Editing a nanobody against a GSKIP domain-containing protein

The target is a GSKIP domain-containing protein from Lichtheimia.

Target sequence: MRKCSLDEELDAATREYDYGIVPGSCTVFVRDTANNVGRLDLTLLEDVLVVIDLTDQGYMVTSCSALSNAGLALATASKAQSHLNKPFETLESLLMAISPLFCQRFQEVLLSKLLQDPNTNKNSEEDVHQWVQPS

Starting nanobody, numbered sequentially along its chain: DVQLVESGGGLVQPGGSLRLSCAASESIFRLFIMAWYRQGPGEQRELVAVISSAGITFYADSVKGRFTISRDNAKNMVYLLMSNLRPEDTAVYYCNRLDGEPWGQGTQVTVSS

Predicted starting complex, target first:
């Protein structure tokens, strides 16, 4: 029996979502295996820097800063601020909650990969299956 | 080394239903966008359905309304509920992370009267 190590999870997180953030901006700067705590930062496409903790509670934004005075950066920083210290099960759900441009890129990437039937397959909000399995 | 074991395939009549299962050997799969692919005779493997780590789903037009992808991250499982099956759904079905390798053995679905 093994669980994903902190290092494996941090490495996967930094690579999995590069398509929806400033490319290459996700970096890990704390790898505390003794306390099972990781910390990374990344820059949202809205030009907002966020610091994210990974703990046994999940992913949470612990600080955020708009990197410009653009209205989108300020609005997105405010949205990230309203979610400070709220744990998310995955980095994806955290990014969905705070970054509208992440949501847009996510939809664009997935639609492009479903190309064999090109234009009627909706990435629709009606098909979201969050954490509940039918059973 | 990540292993994926698909199961649940079989022979079914047109209009029938099947539920495919995909067991992942490692919990890291809860972080990935997971997908079902299929490969019919003489065809290339094609993407059928995707589910994000947060549970957002997308479907190929050929299966939308008939197939439902779901996941259980606590059990490291991904599922594909296939309803109203048609002969053209006949294929080997594979699960993987989106754009992932390597592939499992897949599970054969045959829709024939």
């Amino acid at each position: 029996m093994r669980k994903c190590s902190l290092d494996e999870e941090l490495d996967a997180a930094t690579r999995e979502y590069d398509y929806g953030i400033v490319p290459g901006s996700c970096t890990v700067f704390v790898r505390d295996t003794a306390n099972n705590v990781g910390r990374l930062d990344l820059t949202l496409l809205e030009d907002v820097l966020v610091v994210i903790d990974l703990t046994d509670q999940g992913y949470m934004v612990t600080s955020c800063s708009a990197l410009s005075n653009a209205g989108l950066a300020l609005a997105t920083a405010s949205k990230a601020q309203s979610h400070l210290n709220k744990p998310f099960e995955t980095l994806e759900s955290l990014l969905m909650a705070i970054s509208p441009l992440f949501c847009q890129r996510f939809q664009e990437v997935l639609l492009s990969k479903l190309l064999q039937d090109p234009n009627t397959n909706k990435n629709s909000e009606e098909d979201v299956h969050q954490w509940v399995q039918p059973s | 080394d990540v292993q994926l074991v698909e199961s649940g395939g079989g022979l079914v009549q047109p209009g029938g239903s099947l539920r495919l299962s995909c067991a992942a050997s490692e919990s890291i799969f809860r972080l990935f966008i997971m997908a079902w692919y299929r490969q019919g005779p003489g065809e290339q493997r094609e993407l059928v359905a995707v589910i994000s780590s947060a549970g957002i789903t997308f479907y190929a037009d050929s299966v939308k309304g008939r197939f439902t992808i779901s996941r259980d991250n606590a059990k490291n499982m991904v599922y594909l509920l296939m309803s109203n099956l048609r002969p053209e759904d006949t294929a080997v079905y594979y699960c993987n992370r989106l754009d992932g390798e390597p592939w499992g053995q897949g599970t054969q679905v045959t829709v024939s009267s």

All structures and binding effects here are computed predictions, and experiments might show otherwise.

Q: What does A54S+L98F do to the starting design?

A: It is predicted to bind far worse. In the starting binder, A54 of CDR2 sits against target E92 and S93, with a backbone hydrogen bond to E92, while L98 of CDR3 rests on target K113. The variant cannot be placed reliably, so contacts do not reveal which edit is responsible.

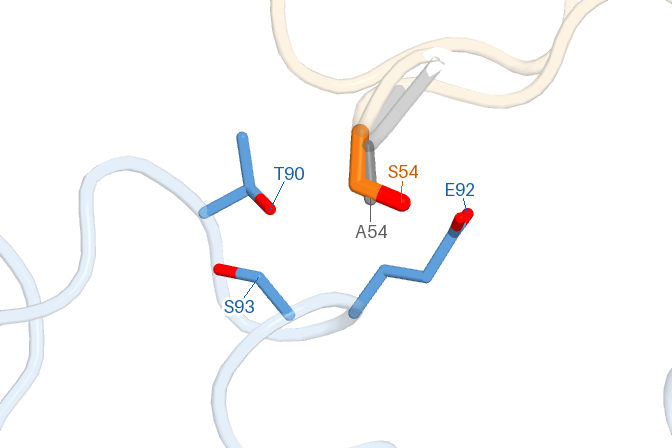
A54S near target T90, E92 and S93, with the old side chain gray, the new one orange and the target blue. Here and below, any dashes link polar atoms that lie close in one sampled model; a bond that most other predictions lack is treated as absent in the text.

Q: How does L31G+S53A fare?

A: It brings a large predicted gain and becomes the running best. In CDR1, L31 touched target E9 and made a backbone hydrogen bond to target Y17; G31 only grazes the surface. Binder A53 gives up serine's hydrogen bonds to target Y17 and E92 but keeps the T90 contact and the backbone bond to E92. The binder shifts, bringing its V50 onto target L114 and breaking its R30 salt bridge to target E9. Smaller side chains may allow a better overall fit, though neither edit can be credited alone.

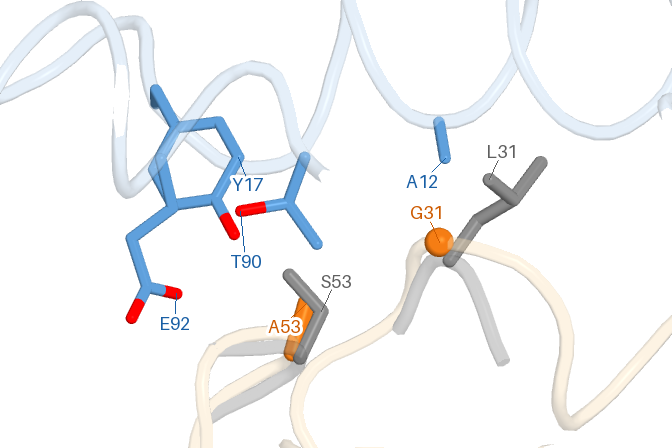
L31G+S53A near target A12, Y17, T90 and E92.

Q: What about S27Y+D99N, in CDR1 and CDR3?

A: This step is predicted to be very harmful. Binder S27 only brushed target E8, but binder D99 formed a salt bridge with target K113. No dependable pose emerges; losing that charge pair is one plausible cause.

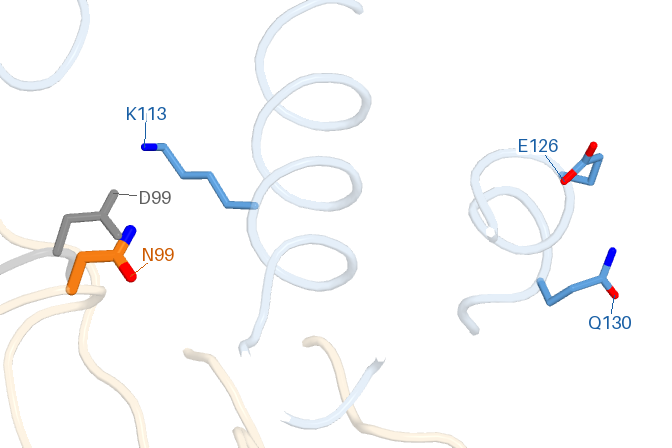
D99N near target K113, E126 and Q130.

Q: What happens with A53W+Y59V, both in CDR2?

A: Predicted binding is much weaker. Binder A53 fitted against target T90 and E92, whereas binder Y59 hardly reached target L114. Tryptophan may be too bulky for the alanine's place, though the new contacts are uncertain.

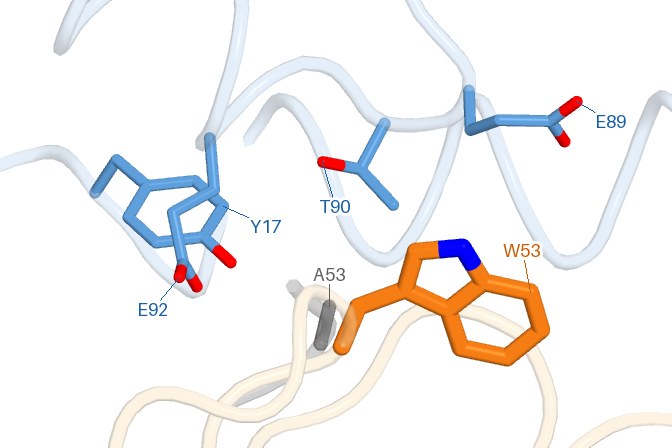
A53W near target Y17, E89, T90 and E92.

Q: How does the target respond to I33V+F58W?

A: The result is a large predicted loss, with no settled pose. Binder I33 touched target E16 and L110, and binder F58 lay across target F106, Q107, L110, L111 and L114. Both edits stay hydrophobic, which suggests that shape matters at one or both sites.

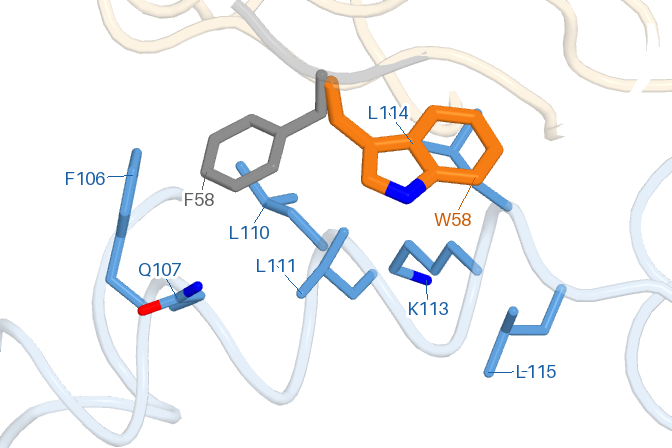
F58W near target F106, L110, L111 and L114.

Q: And G31Y+L98F?

A: The pair is predicted to bind far more weakly, and its placement is unclear. Binder G31 skimmed target A12, E16 and Y17, and binder L98 leaned on target K113. An aromatic ring could crowd either spot.

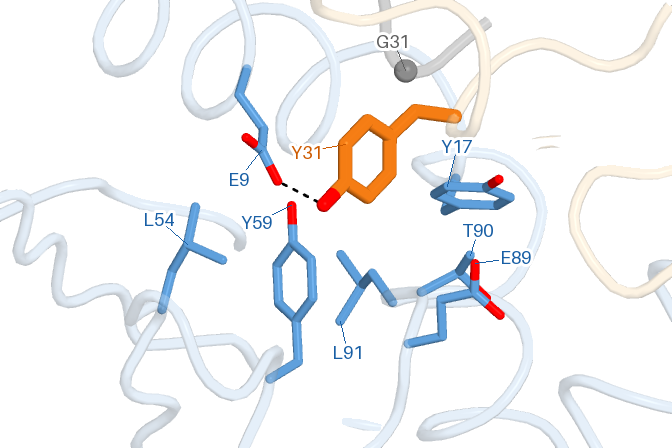
G31Y near target E9, Y17, E89 and T90.

Q: What comes of A53S+L98F?

A: A heavy loss is predicted, without a trustworthy pose. Serine restores a hydroxyl where binder A53 met target T90, and phenylalanine replaces the leucine against target K113. L98F has now accompanied three large predicted losses, which makes it suspect, but it never appears alone.

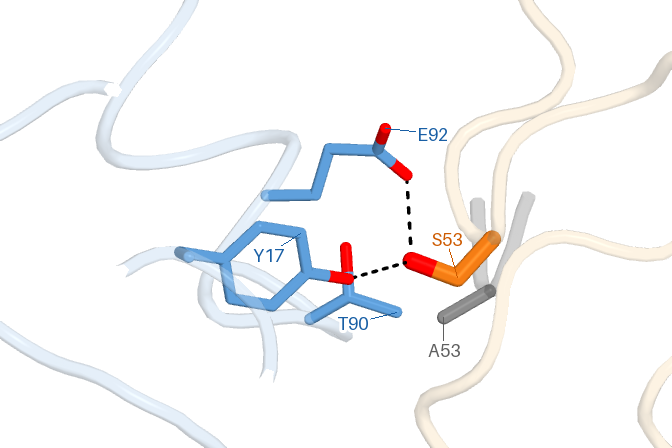
A53S near target Y17, T90 and E92.

Q: What does F58Y+Y59W do in CDR2?

A: It is predicted to bind worse. Binder Y58 retains target Q107, L110, L111 and L114, but both it and binder I56 lose target F106. Binder W59, like the tyrosine before it, scarcely meets target L114. The added hydroxyl at 58 may suit this mostly nonpolar patch poorly.

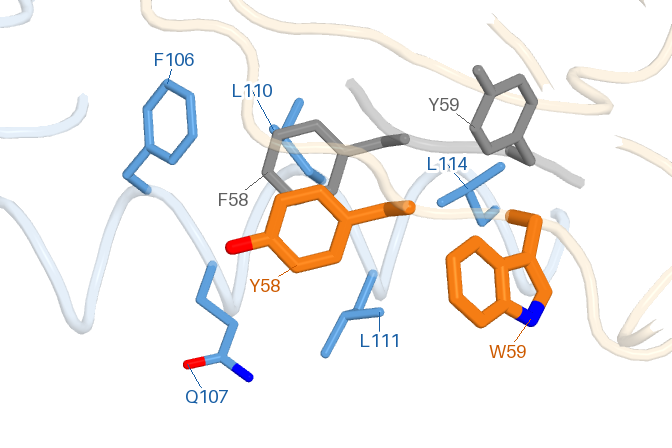
F58Y+Y59W near target F106, Q107, L110, L111 and L114.

Q: How about S52R+F58S?

A: Binding is predicted to be far worse. Binder S52 hydrogen-bonded to target E92 and touched target F106. Arginine could in principle pair with that glutamate, but no reliable arrangement appears, and serine at binder position 58 probably cannot cover the leucines as the ring did.

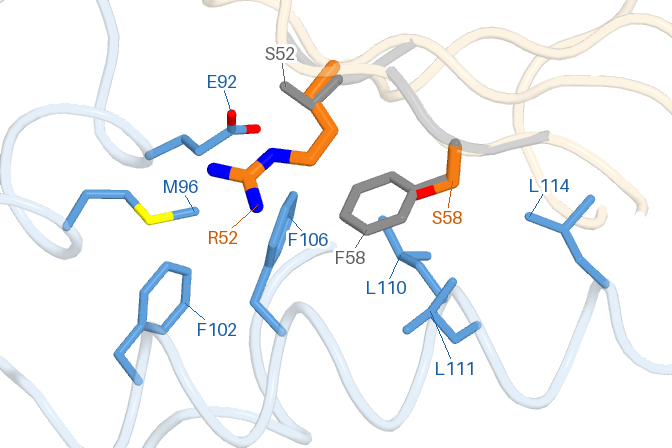
S52R+F58S near target E92, M96, F106, L110 and L114.

Q: What follows from F58A+Y59D?

A: A large predicted loss follows. The edits remove the binder ring spanning target F106 to L114 and put an acid near the latter. Lost hydrophobic cover is a likely explanation, although the variant's position is unresolved.

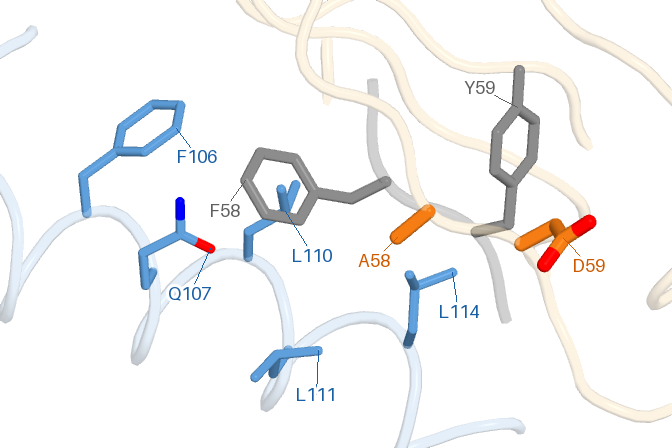
F58A+Y59D near target F106, Q107, L110, L111 and L114.

Q: Where does I33A+S52T lead?

A: It is predicted to be strongly harmful. Alanine may fall short of target E16 and L110, which binder I33 reached, while threonine keeps a hydroxyl but adds a methyl beside target E92 and F106. Without a firm pose, either could be the cause.

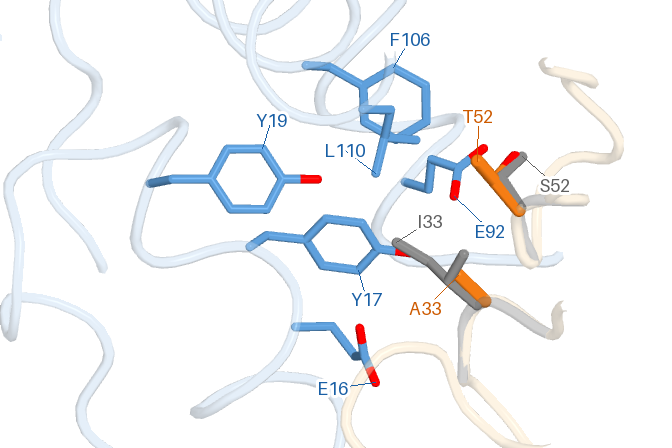
I33A+S52T near target E16, Y17, E92, F106 and L110.

Q: What is the effect of F32M+S52N?

A: The design is predicted to bind much more weakly. A flexible chain replaces the binder ring that rested on target A12 and E16, and a larger amide replaces the serine bonded to target E92. Where the new side chains sit is uncertain.

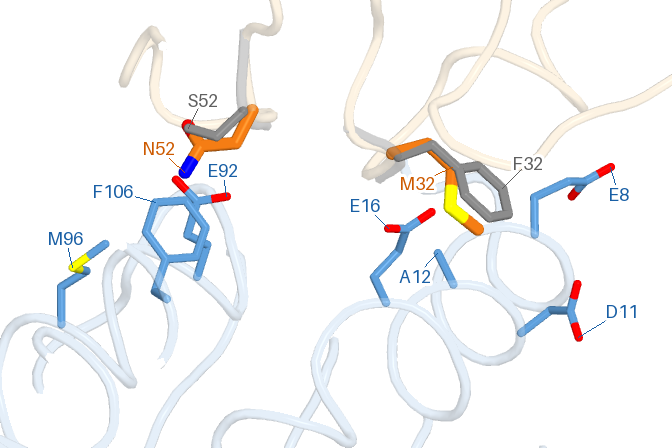
F32M+S52N near target A12, E16, E92 and F106.

Q: And A53S+D99L?

A: This too is a large predicted loss with no clear pose. Binder position 53 regains its hydroxyl near target T90, and leucine cannot replace the salt bridge from binder D99 to target K113. Both removals of that acid have fared badly, each alongside another edit.

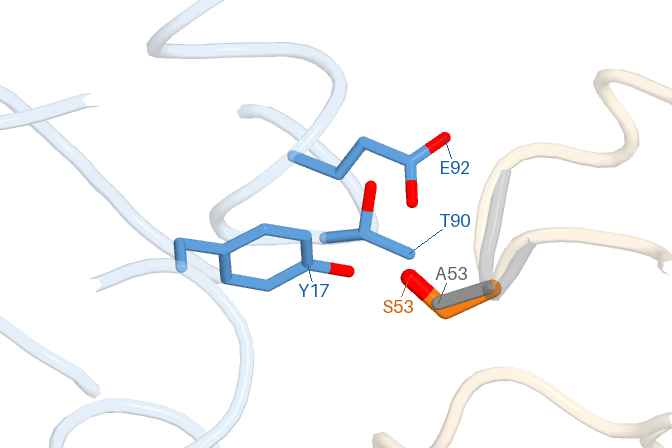
A53S near target Y17, T90 and E92.

Q: How does S27M+L98I turn out?

A: It is predicted to bind far worse. Binder M27 loses serine's faint contact with target E8, while binder I98 still meets target K113. The binder moves, its F32 leaving target A12 and its R30 regaining the salt bridge to target E9. These mixed changes do not explain so large a loss.

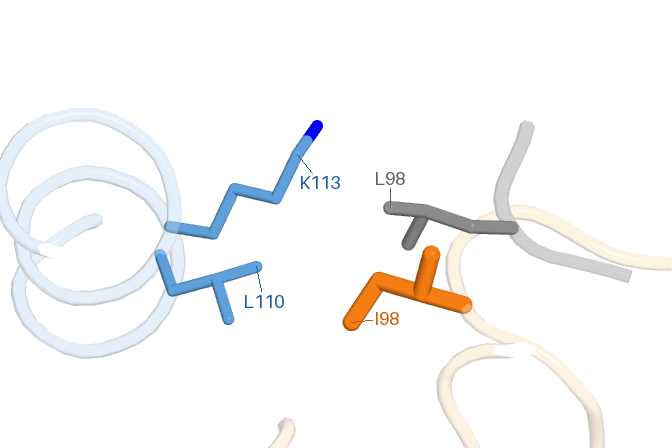
L98I near target L110 and K113.

Q: What about S52F+G100R?

A: The prediction is a severe loss, with no credible placement. Binder G100, in CDR3, had no lasting contact. Phenylalanine at 52 removes the hydroxyl that bonded to target E92 and, like the other enlargements there, may not fit. The running best still carries only L31G+S53A.

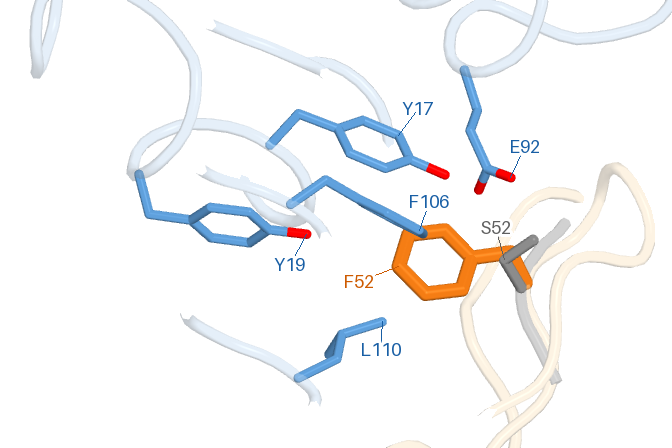
S52F near target Y17, Y19, E92, F106 and L110.

Q: What happens with F32Y+G55S?

A: It is predicted to bind more tightly, and both edits join the running best. Binder Y32 keeps the ring against target A12 and E16 and adds a hydrogen bond to target R15. Binder G55 brushed target E92, whereas S55 has no stable contact. As the pose shifts, binder A53 and F58 lose target T90 and Q107, respectively. The new bond may contribute, but the edits are not separated.

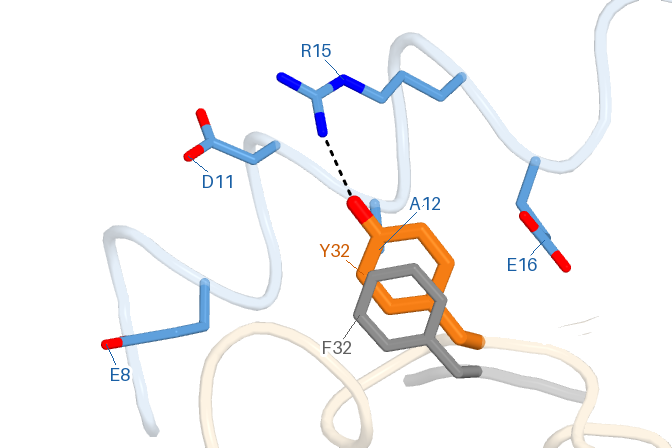
F32Y near target A12, R15 and E16.

Q: How does S52G+R97F compare?

A: It is predicted to be harmless but no real help, so the running best stays. Binder G52 loses serine's hydrogen bond and only skims target E92 and F106. In CDR3, F97 removes a positive charge near target R15 but finds no steady partner. The binder shifts, its R30 pairing with target E9 and its I33 trading target L110 for Y17. Gains and losses may cancel.

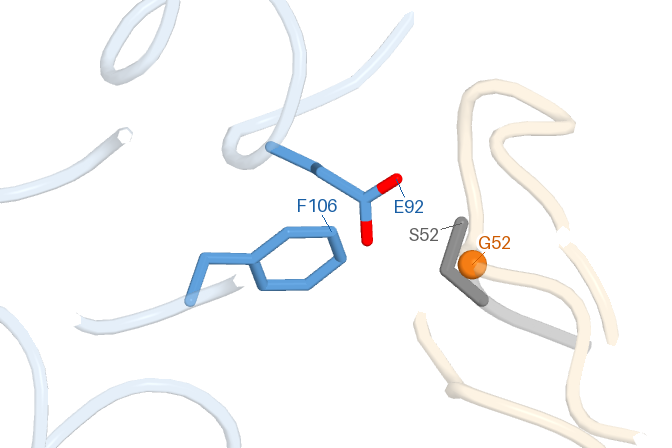
S52G near target E92 and F106.

Q: What does R30K+S52G do?

A: It is predicted to be helpful, and both edits are kept. Binder R30 touched target S5; K30 lies against target E9. Binder G52 again gives up the bond to target E92, and binder I33 again moves from target L110 to Y17. Framework residues E43 and Q44 gain target N119 and P118, while binder F58 loses target L114. Since the previous step shares S52G, the difference lies in gaining K30, keeping R97, or both.

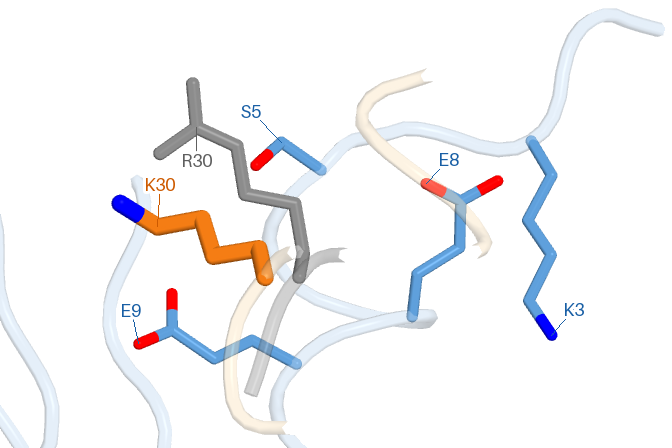
R30K near target K3, S5, E8 and E9.

The best design overall carries R30K+L31G+F32Y+S52G+S53A+G55S and is predicted to bind far better than the start, with a confidently modelled interface.

Final sequence: DVQLVESGGGLVQPGGSLRLSCAASESIFKGYIMAWYRQGPGEQRELVAVIGAASITFYADSVKGRFTISRDNAKNMVYLLMSNLRPEDTAVYYCNRLDGEPWGQGTQVTVSS

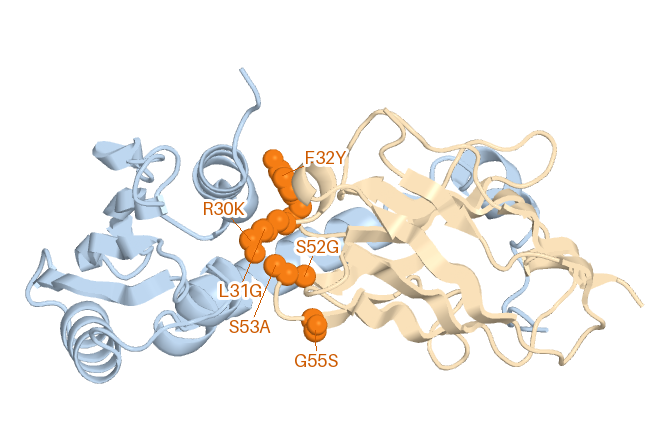
The final complex, with the target pale blue, the binder pale orange and side chains that differ from the start as orange spheres.

Because every step pairs two edits, what this target wants at any one position is an inference. The predictions favor hydrophobic cover for the target helix from F106 to L114, supplied by binder L47, V50, I56 and F58. Near target E92 they favor small residues at binder positions 52 to 54, with A53 and A54 making backbone hydrogen bonds. In CDR1 they favor lysine at 30 against target E9, glycine at 31, tyrosine at 32 over target A12 and E16, and isoleucine at 33 against target E16 and Y17. Target K113 is met by binder L98 and the acid of D99, and framework positions 42 to 44 add contacts with target P118, N119 and K122.

The predictions disfavor designs that enlarge binder positions 31, 52 or 53, trim I33, replace F58 or L98, or remove the charge of D99.